Nanobody variants against ribosomal protein bL28

The target is bL28, a protein of the large ribosomal subunit of Methylobacterium radiotolerans. The nanobody is modelled against a mostly helical site in its C-terminal half. Every structure and binding outcome here comes from computation, not experiment.

Target sequence: MARRCELTGKAVQVGHLVSHSNRKTKCRFLPNLCNVTLQSDALGKRVRLRVTAHALRSVEHRGGLDAFLIKAGEGDLSQTARLLKREIHKKLAETPAAAA

Starting nanobody: QVQLVESGGGLVQAGGSLRLSCAASGFISSDDLMAWFRRAPGKEREFVAYIEWSSDDTEYTDSVKGRFTISRDHAKNTVSLQMNSLRPEDTAVYYCAKISDRGGRMTVYWGQGTRVTVSA

Numbering is sequential along each chain, not by an antibody scheme. At the start, binder Leu33, Tyr50 and Met106 gather around target Ile70, while framework residues Phe37, Phe47 and Trp110 cover target His89, Ala93 and Ala97. Each variant carries one binder mutation and is compared with the parent sequence, the best design so far.

Problem: Should the Gly104Asn variant bind worse than the parent sequence?

Solution: No, it should bind about the same, and it is not kept. In CDR3, glycine grazes target Asp41, and asparagine adds only a faint touch on target Gly63.

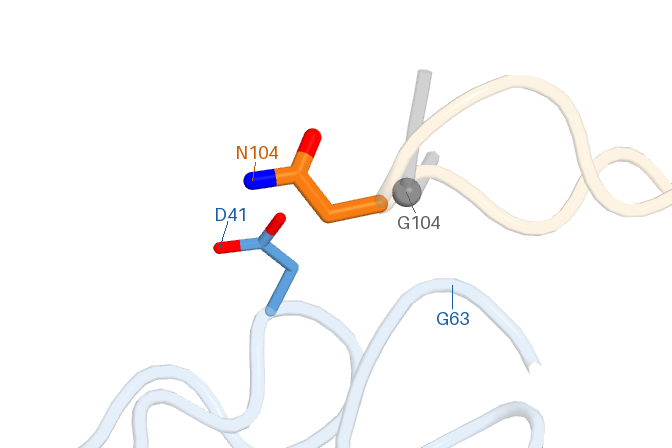
Gly104Asn near target Asp41 and Gly63, with the old side chain gray, the new one orange and target residues blue. Only one of the repeated predictions is pictured each time, with dashes for its possible hydrogen bonds; a bond that most other predictions lack is treated as absent in the text.

Problem: Does Asp101Ile bind better or worse?

Solution: Far better, by prediction, and it becomes the parent sequence. The CDR3 aspartate hardly reaches target Ala67, whereas isoleucine rests against target Lys71. Lysine has a long hydrocarbon stem beneath its charge, which probably suits a compact nonpolar neighbor.

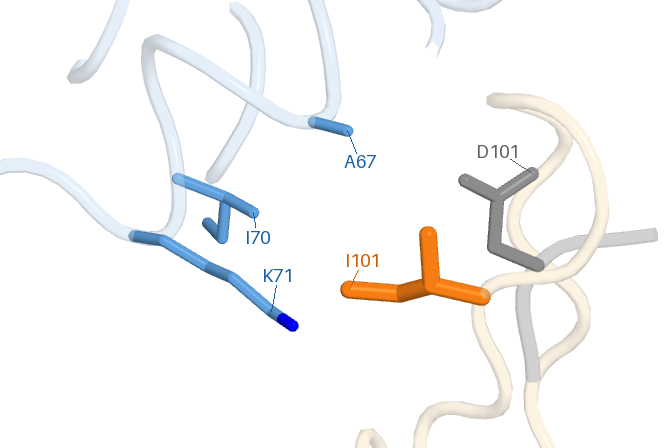
Asp101Ile with target Ala67, Ile70 and Lys71.

Problem: What happens when the binder carries Leu33Asp?

Solution: Predicted binding deteriorates sharply. Leucine in CDR1 lies against target Ile70, and with aspartate the binder cannot be placed reliably. The likely cost is trading a hydrophobic contact for a charge that prefers water.

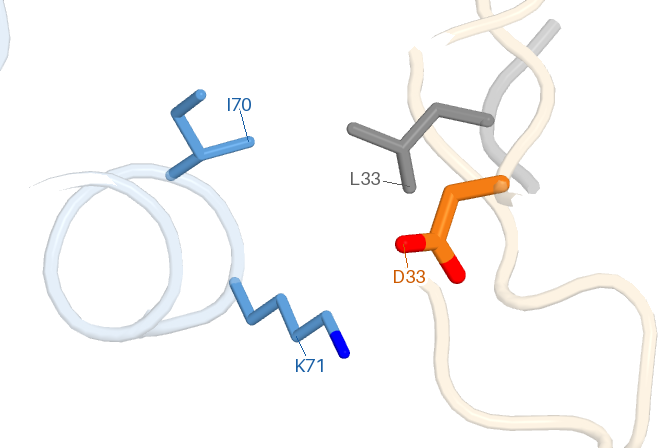
Leu33Asp with target Ile70 and Lys71.

Problem: Does Gly104His leave binding intact?

Solution: No, it is predicted to impair binding. Glycine skims target Gly63, Asp66 and Ala67, while histidine presses on target Gly64. Binder Leu33 and Ile101 gain contacts with target Lys71 and Ala67, respectively, but the ring may force the loop into a poorer fit.

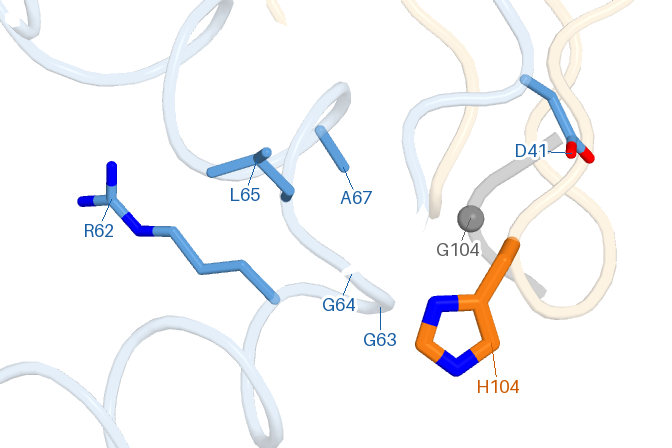
Gly104His near target Gly63, Gly64 and Ala67.

Problem: Should Ile101Gln bind worse than the parent sequence?

Solution: Yes, weaker binding is expected. Glutamine gives up the packing on target Lys71 for a hydrogen bond to the backbone of target Arg62, which apparently does not repay the loss.

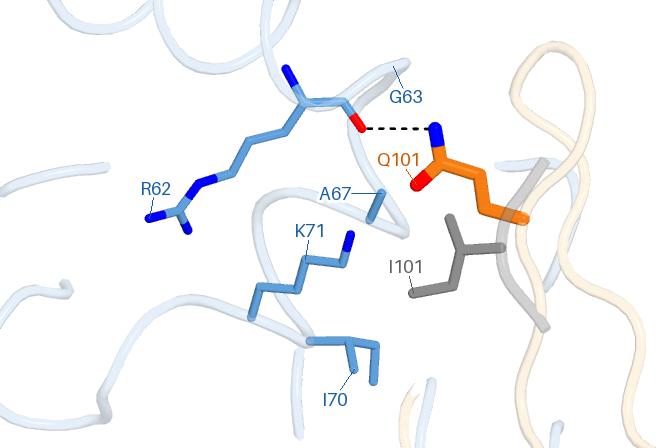
Ile101Gln with target Arg62 and Lys71.

Problem: Is Ile99His a better or worse binder?

Solution: Far worse, in the model. This CDR3 isoleucine only brushes target Leu92, yet histidine leaves the binding pose uncertain. So light a contact does not explain the loss; perhaps isoleucine also supports the loop's shape.

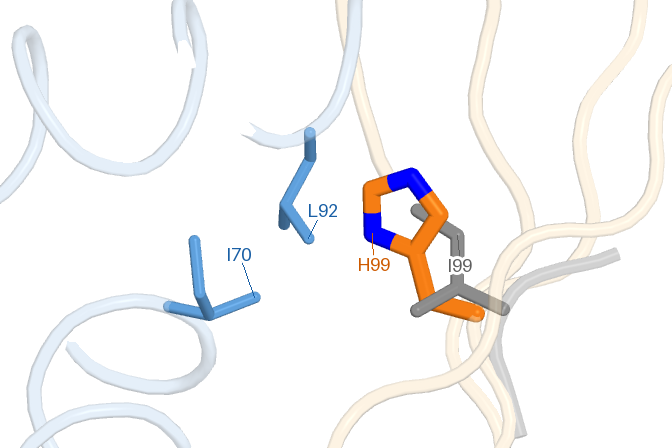
Ile99His with target Ile70 and Leu92.

Problem: What happens to binding with Ile101Asn?

Solution: It is predicted to deteriorate. Asparagine hydrogen-bonds to the backbone of target Gly63 instead of leaning on Lys71. Binder Leu33 picks up that lysine, but binder Arg45 loses its packing against target Ala93. Again, an amide seems a poor substitute for isoleucine's nonpolar surface.

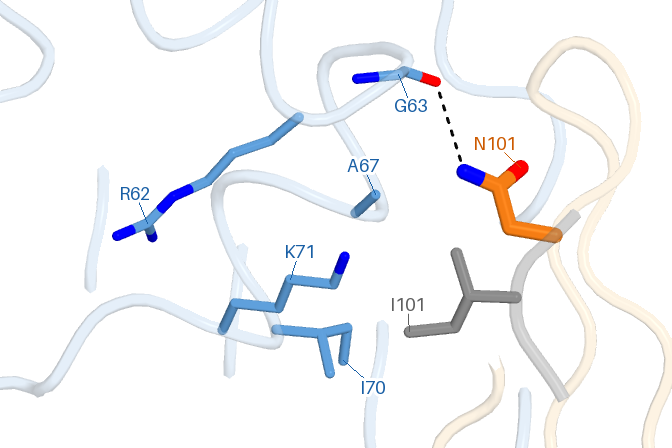
Ile101Asn with target Gly63 and Lys71.

Problem: Does Ile101Trp leave binding intact?

Solution: No, computed binding falls steeply. Tryptophan keeps the contact with target Lys71 and adds Ala67, and binder Leu33 also meets Lys71. However, binder Met106 leaves target Ile70 and contacts target Ala42, suggesting that the bulky ring displaces more valuable packing.

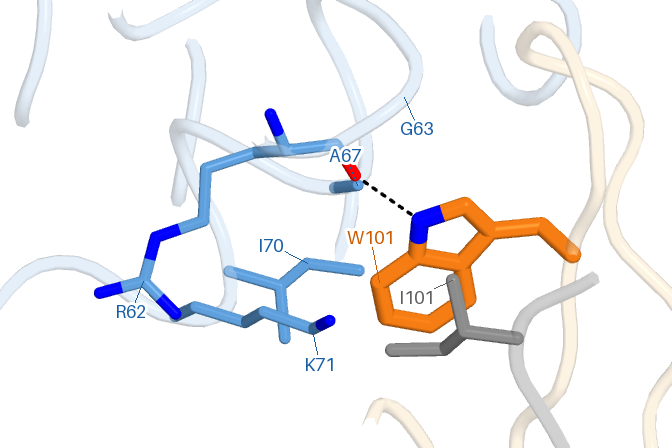
Ile101Trp with target Ala67, Ile70 and Lys71.

Problem: Should Glu52Asp bind worse than the parent sequence?

Solution: No, it is predicted to bind better, and it is carried forward alongside Ile101. The CDR2 glutamate forms a salt bridge with target Lys71 in the starting design but scarcely touches it in the parent sequence. Aspartate makes that bridge, and binder Glu59 gains packing on target Glu74. One carbon shorter, aspartate may hold the same charge in a better place.

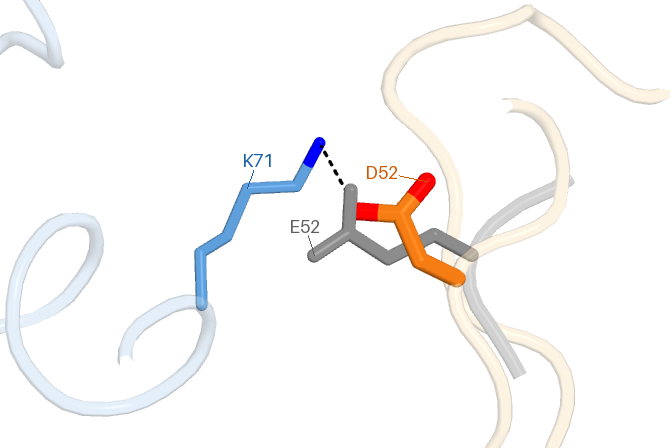
Glu52Asp with target Lys71.

Problem: Does Leu33Trp bind better or worse?

Solution: Much worse, by prediction. Leucine sits against target Ile70, but tryptophan yields no dependable pose. Hydrophobicity alone seems insufficient here, probably because the double ring is too large.

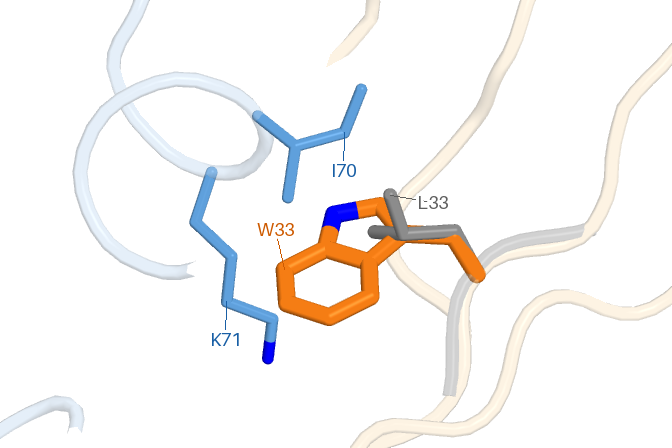
Leu33Trp laid onto the earlier design's pose, with target Ile70 and Lys71.

Problem: What happens when the binder carries Asp31Tyr?

Solution: Modelled binding weakens. Either residue at this CDR1 position hydrogen-bonds to target Lys71 through its own backbone, but binder Glu59 loses its packing on target Glu74. The ring adds no contact and may shift the binder unfavorably.

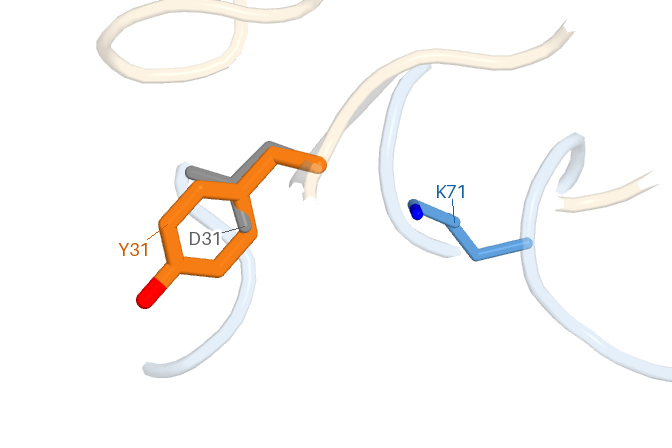
Asp31Tyr with target Lys71.

Problem: Does Tyr109Phe leave binding intact?

Solution: Yes, predicted binding is essentially untouched, and the parent sequence stays. The CDR3 tyrosine has no lasting target contact and phenylalanine merely grazes target Ala98, so the hydroxyl appears to matter little.

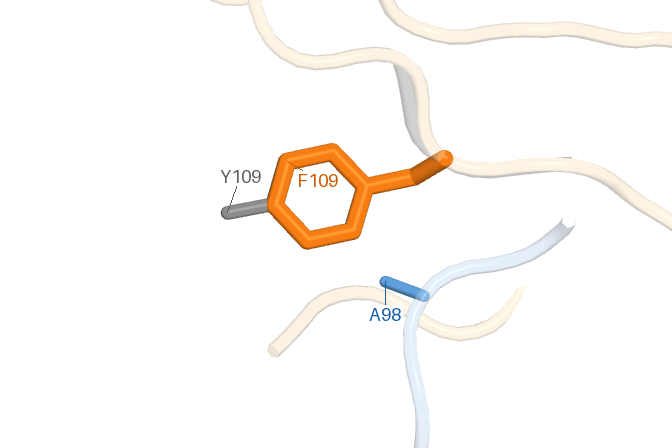
Tyr109Phe with target Ala98.

Problem: Should Ser30Asp bind worse than the parent sequence?

Solution: No, about the same is expected, and serine stays. Both residues make only glancing contact from CDR1 with target Lys71, and the added negative charge forms no salt bridge.

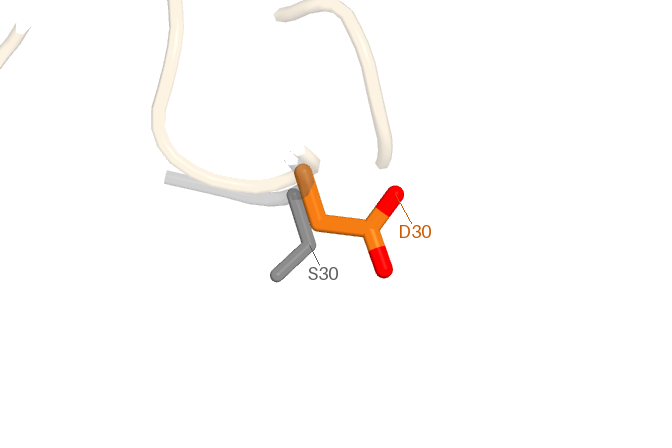
Ser30Asp, with no target residue close enough to draw.

Problem: Is Met106Leu a better or worse binder?

Solution: Better, by prediction, and it becomes the parent sequence. Like methionine, leucine in CDR3 nestles against target Asp66, Ile70 and Leu92, and binder Ile99 now packs against Leu92 as well. The branched, less flexible side chain may settle this hydrophobic cluster more snugly.

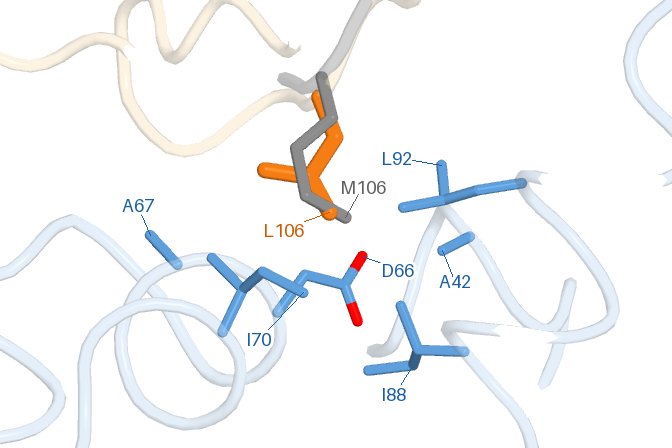
Met106Leu with target Asp66, Ile70 and Leu92.

Problem: What happens to binding with Gly104Tyr?

Solution: It is expected to deteriorate. Glycine lightly touches target Arg62, Gly63, Asp66 and Ala67, whereas tyrosine lies on target Gly63 and Gly64. Binder Ile101 and Leu106 gain target Ala67, and binder Arg105 gains target Asp41, but binder Tyr50 loses target His89. As with histidine, a ring here seems to add local contacts at the expense of overall fit.

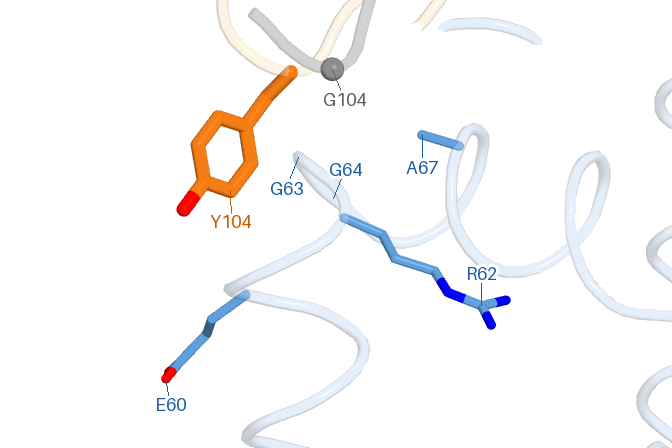
Gly104Tyr near target Gly63, Gly64 and Ala67.

Problem: Does Asp31Ser leave binding intact?

Solution: Yes, computed binding is about level, and the mutation is not kept. The backbone hydrogen bond to target Lys71 persists, and binder Leu33 gains contact with that lysine. A backbone bond needs no side-chain charge, which may be why a small neutral residue serves.

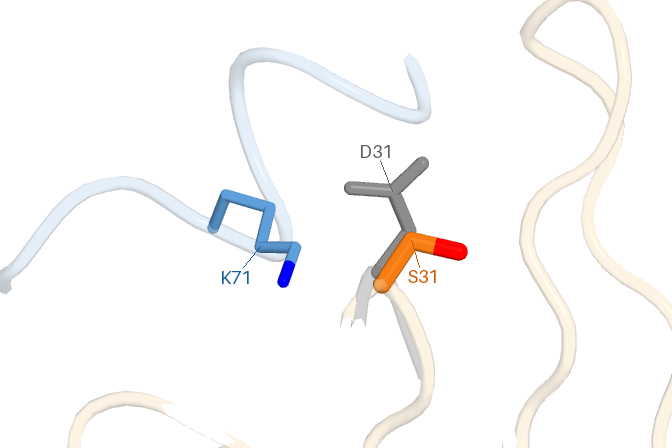
Asp31Ser with target Lys71.

Problem: Should Gly103Asn bind worse than the parent sequence?

Solution: No, the prediction is about the same, so glycine stays. This CDR3 position only skims target Gly63 with either residue, and the amide finds no hydrogen-bond partner on the target.

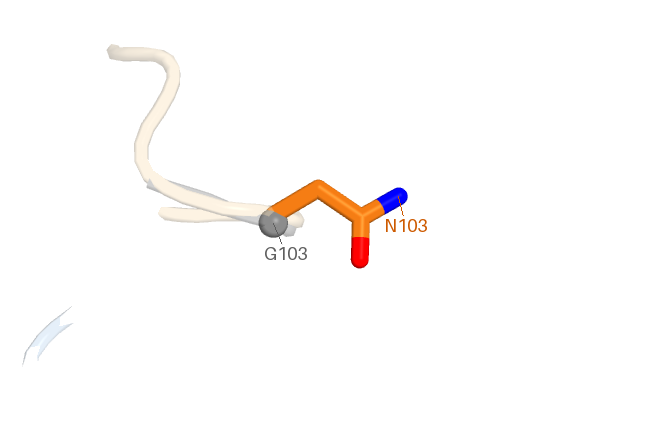
Gly103Asn, with no target residue near enough to show.

Problem: Does Gly103Ser bind better or worse?

Solution: Neither, in the model, and the parent sequence is unchanged. Serine keeps glycine's faint contact with target Gly63, while binder Tyr109 comes to rest on target Ala98 without evident benefit.

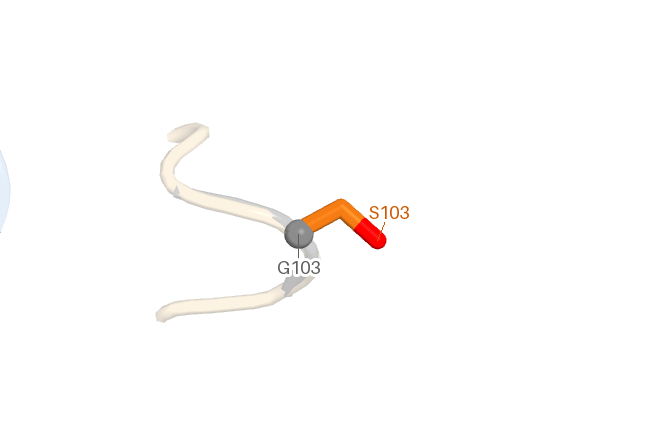
Gly103Ser, with no target residue within drawing range.

The best design overall is Glu52Asp/Asp101Ile/Met106Leu, predicted to bind far better than the start, with a confidently modelled interface.

Final sequence: QVQLVESGGGLVQAGGSLRLSCAASGFISSDDLMAWFRRAPGKEREFVAYIDWSSDDTEYTDSVKGRFTISRDHAKNTVSLQMNSLRPEDTAVYYCAKISIRGGRLTVYWGQGTRVTVSA

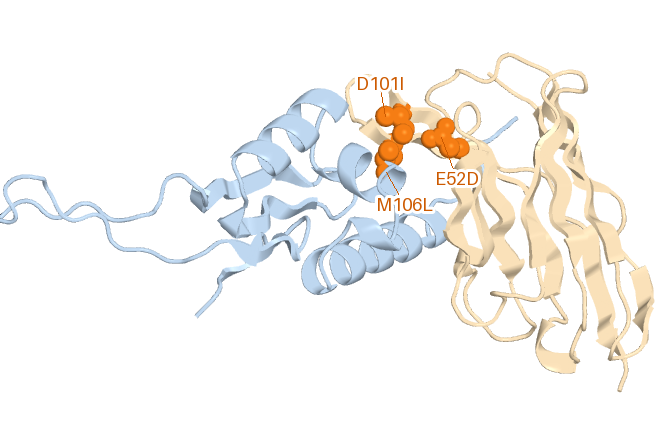
The final complex, with the target pale blue, the binder pale orange and side chains that differ from the start as orange spheres.

The predictions favor medium-sized aliphatic side chains over target Ile70, Lys71 and Leu92: leucine at binder positions 33 and 106, and isoleucine at 99 and 101. They also favor a short acid at binder position 52 to pair with target Lys71.

Several unvaried binder residues complete the modelled interface. Aromatic Phe37, Phe47, Tyr50 and Trp110 cover the target from His89 to Ala97, and Arg45, Tyr50 and Trp110 hydrogen-bond to its backbone. Binder Glu59 and Lys65 form salt bridges with target Lys85 and Glu74, respectively.

On the binder, the predictions disfavor aspartate or tryptophan at 33, histidine at 99, polar residues or tryptophan at 101, and rings at 31 or 104. Positions 30, 103 and 109 tolerate the modest mutations tried but gain nothing from them. Extra contacts alone are a poor guide at this site, where the modelled preference is for side chains that fit without disturbing their neighbors.